Reading a nanobody interface on a sugar-phosphate isomerase, one change at a time

The target is a sugar-phosphate isomerase of the RpiB/LacA/LacB family, from the Terrabacteria group; these enzymes interconvert sugar phosphates. The binder is a nanobody, a single antibody domain that reaches its target mainly through three loops, CDR1, CDR2 and CDR3. The structures are computed, and "better" or "worse" here reflects a predicted interface, not a measured affinity. Both chains are numbered sequentially from their first residue.

Target sequence: MVRPLADAVARGDVERGIFFCGSGIGPAVAANKIPGVRAAVVENEWSARDGVEHVDVNLLTLGERVIGESLAKSIVDAYLSAKVQGGRHERRRDQIRAMESSPRAEREETKLLKGRVP

Starting nanobody sequence: QVQLVESGGGLVQAGGSLRLSCAASGRTSSIKAMGWFRQAPGKEREIVGAINLIGGSTYYADSVRGRVTISRDYAQNTVYLQMNSLKPEDTAVYYCAADSVIVSNEKYFDRLFEYWGQGTQVTVSS

In silico complex, binder last:
């Protein structure tokens, strides 16, 4: 289960983690429900590196039914060696963080519909 | 289920060398990382080093860096800890640990590891 790794990432006990599964998709969706987790499923080293550099992806999922061993090695190496980039990419990360603490669309809609919907 | 069995501990003189082995059995295909920990009497258990089984990258604690090497034998599902230039302060029970995830190298610590061996004693005499 991805939950123990996701909890460790969210607490800051580890900076980044990699979870292995069949396709990678389900665990990534599940992990993203935990505030502070930025999970992504990737299938190549470019996406793994880009996810760290631009989004600070802190939980990577790899599908063992999708990726062979050699590619998995390349992806893991790229992911763990990548460094978060500053500048305009920091604004993107700030936007993601804000969505977690204030799901604005839902809160704004609920506020406008106050008294009509319980 | 994964079982881990350490071997190779013993008494060695300061400056000497020792090689520990950790044999994994059971559902070993799920193991993605292995590590070595040690605990001296009256001290907290500490990481010695870890290895990423997908790519082979290794991590070593500062207290042992340059003196230890972790390697693996794919055919036997075995990980080794080669320790050189041993010092009396290396005296401890050494534990093998394994887990089904990979974490960034500097964050391998005992709470993340799901499977543990029973430990092997290493004693370094002055």
């Amino acid at each position: 289960m991805v939950r123990p790794l996701a909890d460790a990432v969210a607490r800051g006990d580890v900076e980044r983690g990699i979870f292995f599964c069949g396709s990678g998709i389900g665990p990534a969706v599940a992990a993203n429900k935990i505030p502070g987790v930025r999970a992504a499923v990737v299938e190549n080293e470019w996406s793994a590196r880009d996810g760290v550099e631009h989004v600070d992806v802190n939980l990577l999922t790899l599908g063992e039914r999708v990726i062979g061993e050699s590619l998995a090695k390349s992806i893991v190496d790229a992911y763990l060696s990548a460094k978060v980039q500053g500048g305009r990419h920091e604004r993107r990360r700030d936007q993601i963080r804000a969505m977690e603490s204030s799901p604005r669309a839902e809160r704004e809609e609920t506020k406008l519909l106050k008294g009509r919907v319980p | 289920q994964v079982q881990l069995v350490e071997s190779g501990g013993g008494l060695v003189q300061a400056g000497g060398s020792l090689r520990l082995s950790c044999a994994a059995s059971g559902r070993t295909s799920s193991i993605k990382a292995m590590g070595w920990f040690r605990q001296a009497p009256g001290k907290e258990r500490e990481i010695v080093g870890a290895i990423n089984l997908i790519g082979g990258s290794t991590y070593y604690a500062d207290s042992v860096r340059g003196r230890v090497t972790i390697s693996r034998d794919y055919a036997q599902n075995t990980v080794y800890l080669q320790m050189n230039s041993l010092k009396p302060e290396d005296t401890a029970v050494y534990y093998c640990a394994a887990d089904s995830v990979i974490v960034s190298n500097e964050k391998y610590f005992d709470r993340l590891f799901e499977y543990w061996g029973q430990g092997t004693q290493v004693t370094v005499s002055s």

In the starting model, CDR3 lies along the target strand that runs from Glu15 to Phe20. The binder's Ile102 pairs backbone to backbone with the target's Ile18 and rests on Ile18 and Phe20, while Ser104 pairs the same way with Arg16. Val101 sits on Leu5 and Phe19. Val103, Lys107 and Phe109 gather around Val14. From CDR1, Lys32 covers Phe20 and forms a salt bridge with Glu64. From CDR2, Ile54 touches Phe20 and the helix residues Ala72 and Lys73. Near the end of CDR3, Arg111 forms a salt bridge with Asp13 but also lies close to Arg11, which has the same charge. Each variant below is built on the working design, the best one so far.

The first variant is N52V/V103L/S104L. Asn52 in CDR2 only grazes the target's Val76 and Leu80, Val103 rests on Val14, and Ser104 contributes its backbone bond to Arg16. Seemingly, the variant's predicted affinity is higher than that of the working design. Leu103 stays on Val14, and Leu104 keeps the backbone bond, adds another to Glu15 and lies against Arg16. Val52 finds no steady contact. The extra greasy surface at 104 may help, but the three changes come together and cannot be separated. All three are carried forward.

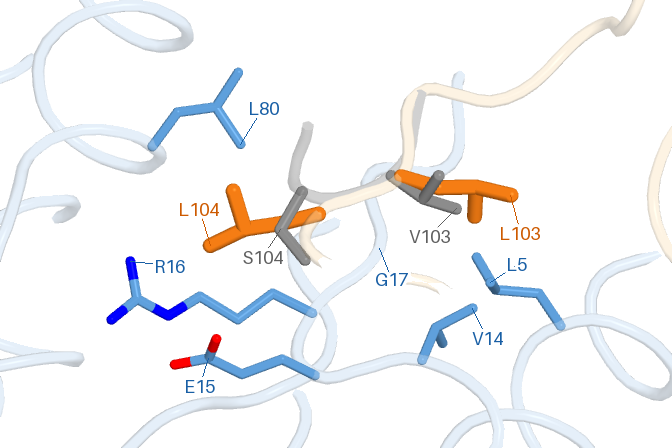
Close-up of V103L and S104L near the target's Val14, Glu15 and Arg16, with old side chains in gray, new ones in orange and target residues in blue. Dashes in these pictures mark polar contacts in a single prediction; some don't hold up in repeat predictions, and the text doesn't count them.

Next comes G55F, in CDR2, where Gly55 has only a light touch on the target's Lys73. The binder bearing G55F is predicted to underperform the working design by a wide margin. The model gives no trustworthy placement for the variant, so its contacts cannot be read. A large aromatic ring may simply be too bulky here.

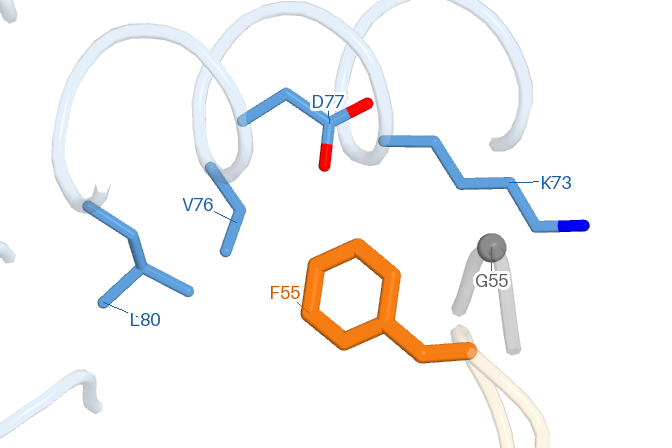
Close-up of G55F, with the target's Lys73, Val76, Asp77 and Leu80.

Consider I54V/I102F. Ile54 touches Phe20 and Lys73, while Ile102 holds its backbone bond to Ile18 and covers Ile18, Phe20 and Val76. Relative to the working design, the predicted affinity is lowered, and by a lot. Again no reliable pose emerges. Phenylalanine may be too large for the place Ile102 fills, though the change at 54 is a possible culprit too.

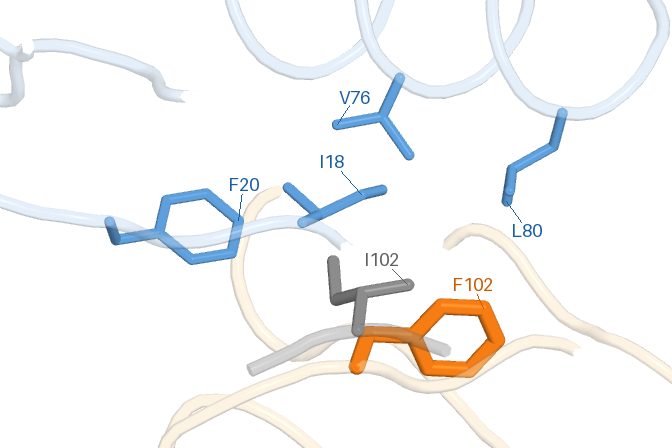
Close-up of I102F, with the target's Ile18, Phe20, Val76 and Leu80.

The variant V101Y/I102V/K107L changes three CDR3 positions. Val101 covers Leu5 and Phe19, Ile102 is as just described, and Lys107 has a backbone bond to Asp13 and rests on it. Evaluated against the working design, this binder is predicted to bind far more weakly. Tyr101 keeps both neighbors and gains a side-chain hydrogen bond to the backbone of Met1. Val102 keeps its backbone bond but trades Val76 for Leu80, and Leu107 hardly meets Asp13. The contacts do not explain so large a drop, and a new hydrogen bond does not prevent it.

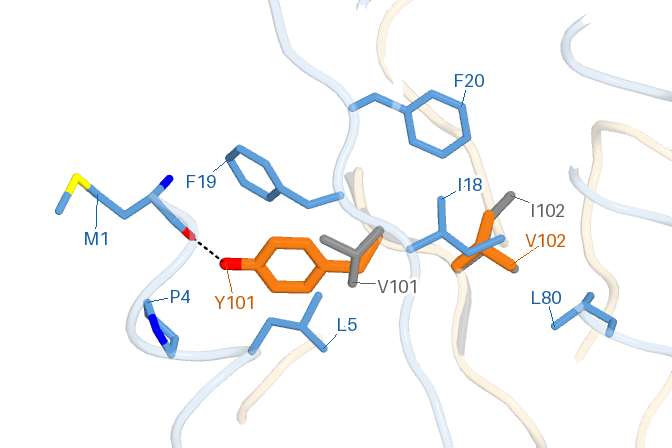
Close-up of V101Y and I102V, with the target's Met1, Leu5, Ile18 and Phe19 among the residues drawn.

Now G55S/I102L, which replaces the glycine that grazes Lys73 and the isoleucine over Ile18, Phe20 and Val76. G55S/I102L against the working design, in predicted binding: a large advantage to the working design. Leu102 keeps every contact of Ile102, and Ser55 only skims Lys73, Val76 and Asp77. Nearby, Ile54 swaps Phe20 for Ala72. The listed contacts offer no clear reason for the loss.

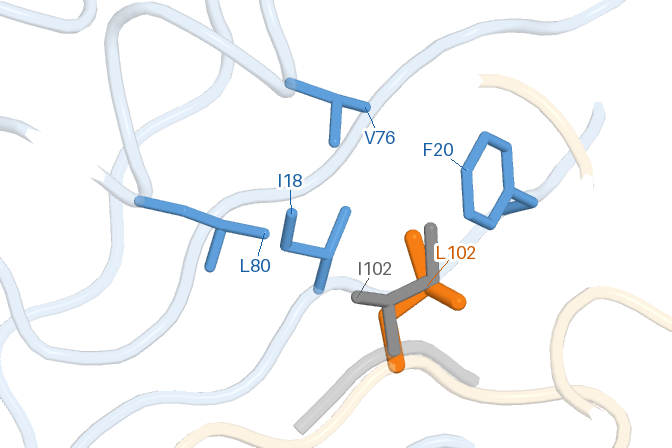
Close-up of I102L, with the target's Ile18, Phe20, Val76 and Leu80.

The variant G55T/S57R stays within CDR2. Gly55 grazes Lys73, and Ser57 grazes Asp77. Seemingly, the variant's predicted affinity is much higher than that of the working design. Thr55 now rests on Val76 and Asp77, Arg57 lies along Leu80, and Ile54 leaves Phe20 for Glu69 and Ala72. Two small residues have given way to side chains that reach the target helix, which probably helps, though the pair does not show which matters more. Both changes join the working design.

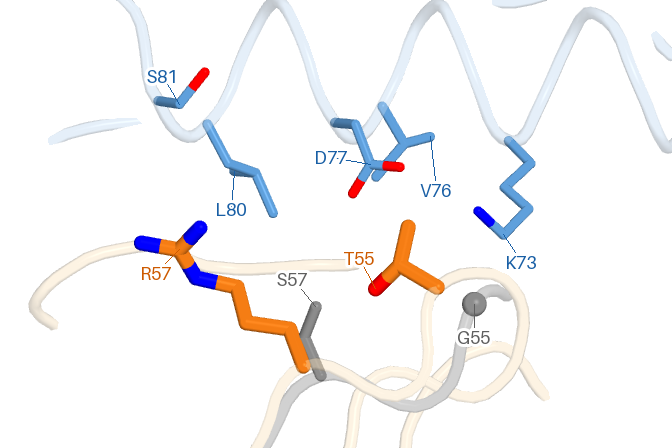
Close-up of G55T and S57R, with the target's Lys73, Val76, Asp77, Leu80 and Ser81.

S29A/I54L/L104Y spans all three loops. Ser29 has no steady contact, Ile54 covers Glu69, Ala72, Lys73 and Val76, and Leu104 holds backbone bonds to Glu15 and Arg16 while lying on Arg16. The binder bearing these changes is predicted to underperform the working design by a large margin. Leu54 keeps all four neighbors, and Tyr104 keeps its backbone bonds while adding Glu15 and Leu80. More contact does not mean a better prediction, and the contacts do not say which change is to blame.

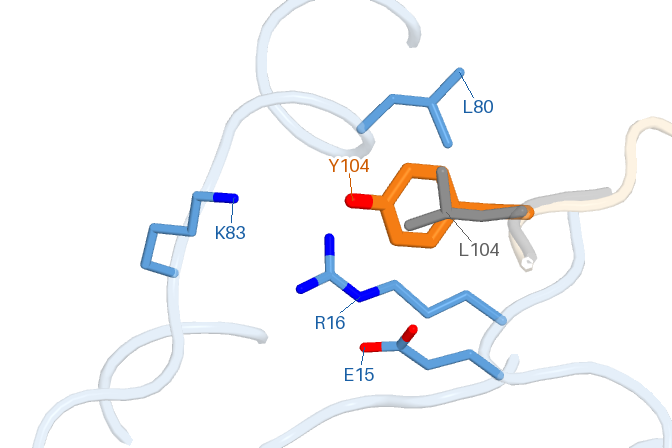
Close-up of L104Y, with the target's Glu15, Arg16, Leu80 and Lys83.

Consider R57F, a single change to the arginine that lies along Leu80. Relative to the working design, the predicted affinity is greatly lowered. Phe57 scarcely reaches Leu80. With nothing else altered, the loss belongs to this position: the long, flexible arginine seems to suit it better than a rigid ring.

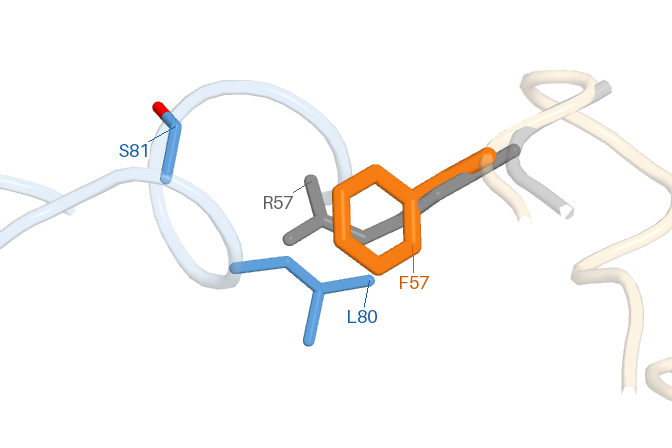
Close-up of R57F, with the target's Leu80 and Ser81.

I54V/S100T/Y108N trims or alters three side chains. Ile54 has its four helix neighbors, Ser100 only brushes Phe20, and Tyr108 rests on Asp13. Evaluated against the working design, this binder is predicted to bind about as strongly. Val54 keeps Lys73 and Val76 but loses Glu69 and Ala72, Thr100 still only brushes Phe20, and Asn108 barely meets Asp13. In this combination, the lost contacts appear to be affordable. The working design stays as it is.

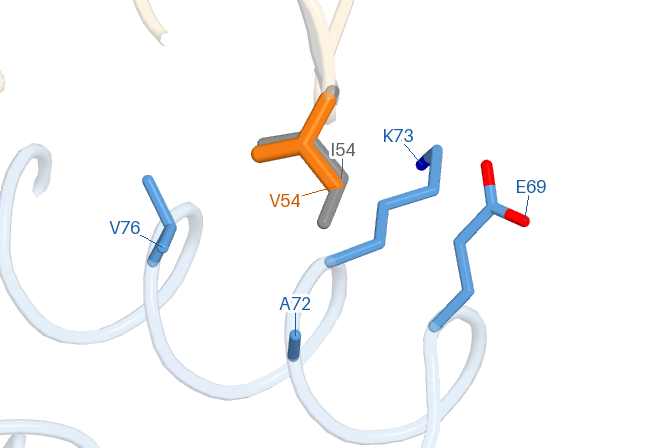
Close-up of I54V, with the target's Glu69, Ala72, Lys73 and Val76.

K32E/R57M/L112V replaces Lys32, which covers Phe20 and pairs with Glu64, along with Arg57 on Leu80 and Leu112, which just touches Val14. K32E/R57M/L112V against the working design, in predicted binding: a large advantage to the working design. No dependable pose is available. Glutamate at 32 would bring a negative charge toward the negative Glu64, a likely handicap, but the other two changes may contribute.

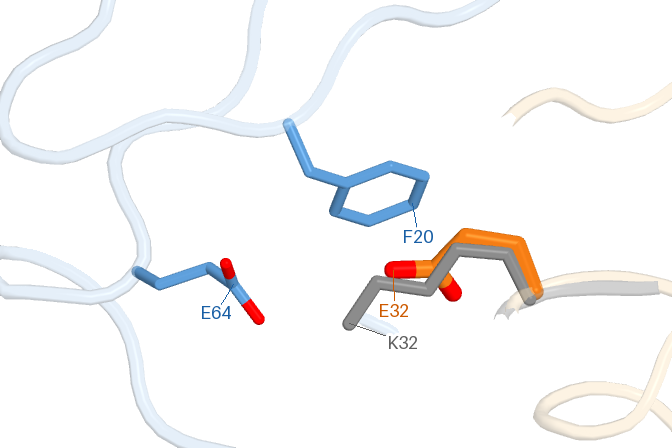
Close-up of K32E, with the variant laid onto the earlier design's pose and the target's Phe20 and Glu64 drawn.

R57D/I102T changes Arg57, on Leu80, and Ile102, which now covers Ile18, Phe20, Val76 and Leu80 besides its backbone bond to Ile18. Seemingly, the variant's predicted affinity is far lower than that of the working design. The model cannot place it with confidence. Threonine is more polar than isoleucine and may suit this greasy patch poorly, while aspartate is too short to replace arginine's reach. Either change could be responsible.

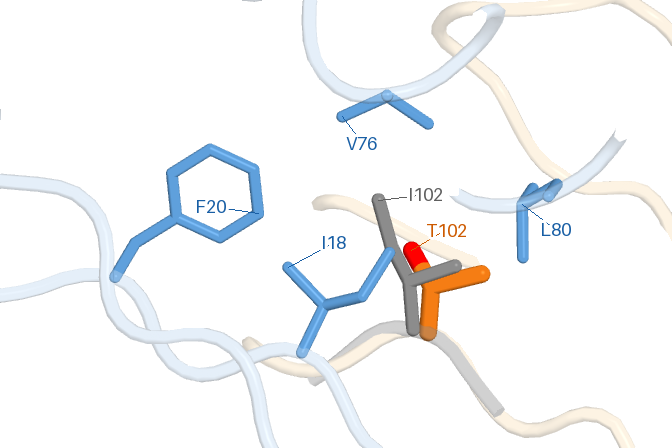
Close-up of I102T, with the target's Ile18, Phe20, Val76 and Leu80.

S100G removes a small side chain that only brushes Phe20. The binder bearing S100G is predicted to underperform the working design, by a plain rather than a large margin. Gly100 brushes Phe20 just as before, so the contacts do not account for the loss. Glycine's looser backbone is one possible cost.

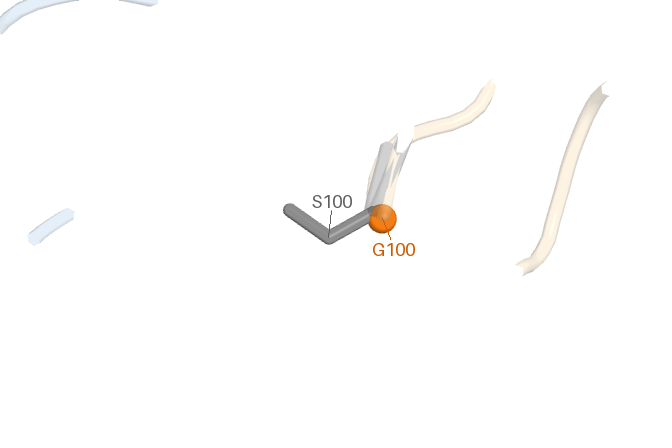
Close-up of S100G, where no target residue is close enough to be drawn.

Consider N105G, which removes a side chain that hydrogen-bonds to Glu15 and rests on it. Relative to the working design, the predicted affinity is raised. Gly105 only skims Val14 and Glu15, and elsewhere Lys107 loses its backbone bond to Asp13 and Tyr108 its packing there. The contacts alone would suggest the opposite result. Perhaps glycine's flexibility lets the loop settle more easily. N105G is carried forward.

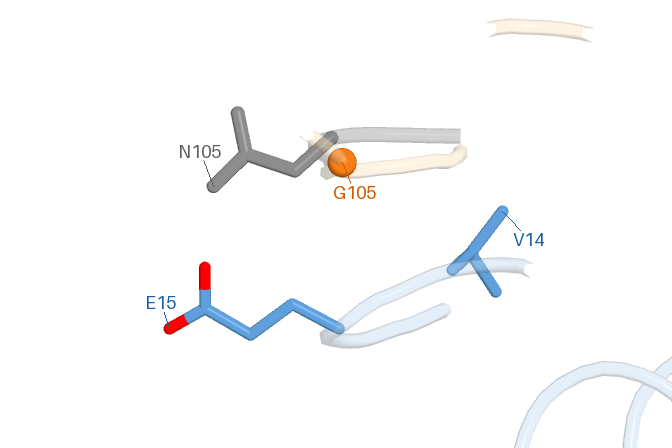
Close-up of N105G, with the target's Val14 and Glu15.

K32I/V52S returns to Lys32, with its salt bridge to Glu64 and its cover over Phe20, and to Val52, which grazes Val76 and Leu80. Evaluated against the working design, this binder is predicted to bind far more weakly. No pose can be trusted. Isoleucine could still cover Phe20 but cannot pair with Glu64, which may be the cost, although V52S is not ruled out.

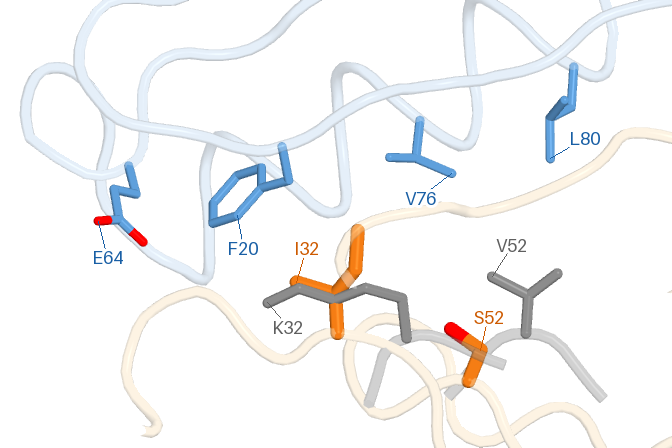
Close-up of K32I and V52S, with the target's Phe20, Glu64, Val76 and Leu80.

R57S/G105D alters Arg57 on Leu80 and Gly105, which skims Val14 and Glu15. R57S/G105D against the working design, in predicted binding: a large advantage to the working design. Ser57 has no steady contact, Asp105 barely meets Glu15, and Leu104 loses its backbone bond to Glu15. Aspartate and Glu15 are both negative, and serine is too short to stand in for arginine, so either change may hurt.

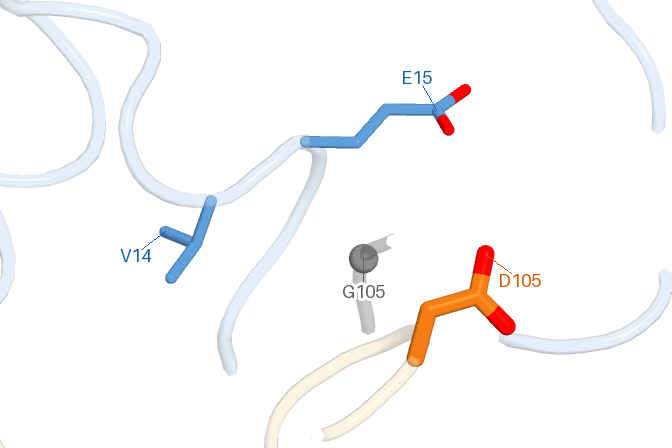
Close-up of G105D, with the target's Val14 and Glu15.

I102K puts a charge where Ile102 covers Ile18, Phe20, Val76 and Leu80. Seemingly, the variant's predicted affinity is far lower than that of the working design. Lys102 lands on Leu5 and Phe19 instead, and Leu103 takes over the backbone bond to Ile18. The loop has rearranged, probably because a charged side chain is a poor fit for that greasy patch. As a single change, it ties the loss to position 102.

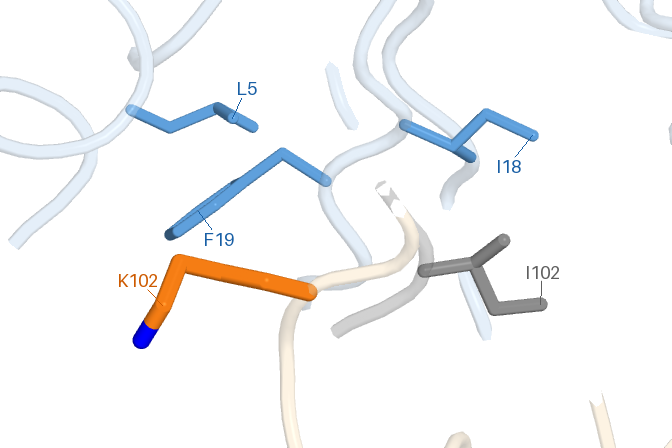
Close-up of I102K, with the old binder laid onto the new pose and the target's Leu5, Ile18 and Phe19 drawn.

R57E/F109L/L112V takes Arg57 from Leu80, together with Phe109, which barely touches Asp13, and Leu112, which grazes Ala8, Asp13 and Val14. The binder bearing these changes is predicted to underperform the working design by a wide margin. None of the three new residues keeps a steady contact, and Ile102 loses Leu80. Glutamate is shorter than arginine and oppositely charged, which may matter, but the changes cannot be separated.

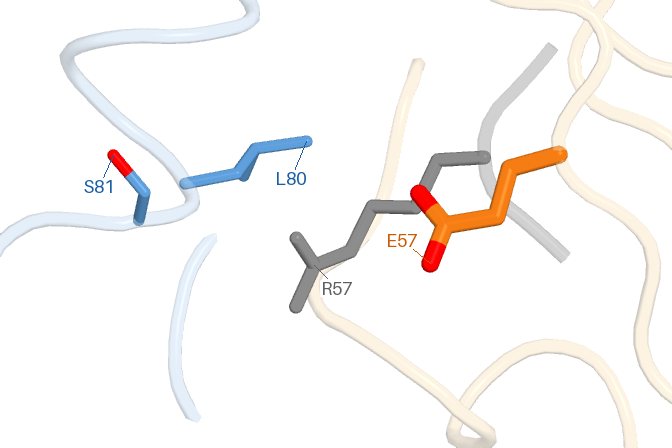
Close-up of R57E, with the target's Leu80 and Ser81.

Consider L104N, at the leucine that holds backbone bonds to Glu15 and Arg16 and lies on Arg16 and Leu80. Relative to the working design, the predicted affinity is greatly lowered. Asn104 keeps both backbone bonds and Leu80 but loses Arg16, and Ile102 loses Leu80. The backbone bonds are not enough; a greasy side chain seems to be needed too.

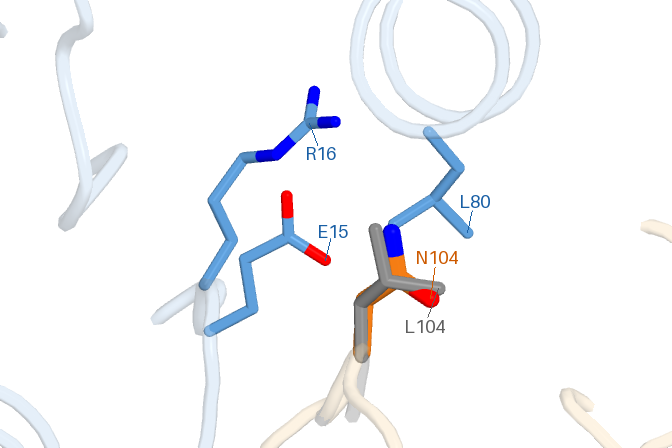
Close-up of L104N, with the target's Glu15, Arg16 and Leu80.

The best design overall is therefore the one reached with N105G. It differs from the start by N52V, G55T, S57R, V103L, S104L and N105G, and its predicted binding is far better than the starting design's.

Best nanobody sequence: QVQLVESGGGLVQAGGSLRLSCAASGRTSSIKAMGWFRQAPGKEREIVGAIVLITGRTYYADSVRGRVTISRDYAQNTVYLQMNSLKPEDTAVYYCAADSVILLGEKYFDRLFEYWGQGTQVTVSS

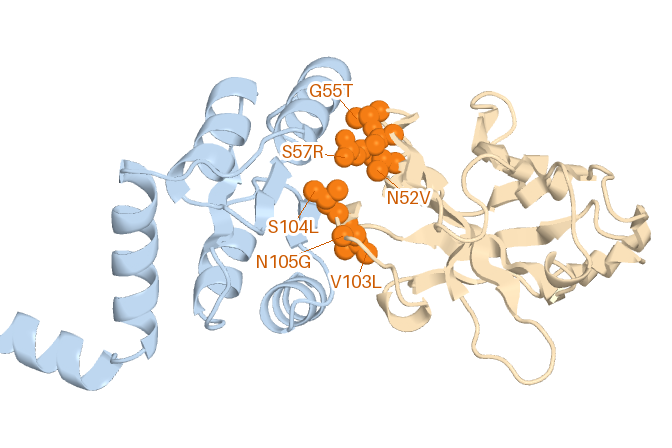
The whole final complex, with the target in pale blue, the binder in pale orange, and the side chains that differ from the start as orange spheres.

What does this target want from a binder? The predictions favor a greasy CDR3 laid along the strand from Glu15 to Phe20. Position 102 carries the center and favors isoleucine: lysine alone costs a great deal, and phenylalanine, valine, leucine and threonine all appear in losing combinations. Position 104 favors leucine over asparagine, with tyrosine doubtful. Position 105 favors glycine over asparagine, and an acid near Glu15 looks unwise. Position 100 is better left as serine than made glycine.

In CDR2, position 57 favors arginine along Leu80. Phenylalanine fails there alone, and every other replacement sits in a losing combination. Position 55 accepts threonine, in company with Arg57, but not phenylalanine. Position 54 wants a greasy side chain on the helix, and valine may serve as well as isoleucine. In CDR1, the predictions favor keeping Lys32 opposite Glu64, though neither replacement was tried alone. Above all, counting contacts is not enough: one favored change gives up a hydrogen bond, and several disfavored variants keep or gain contacts.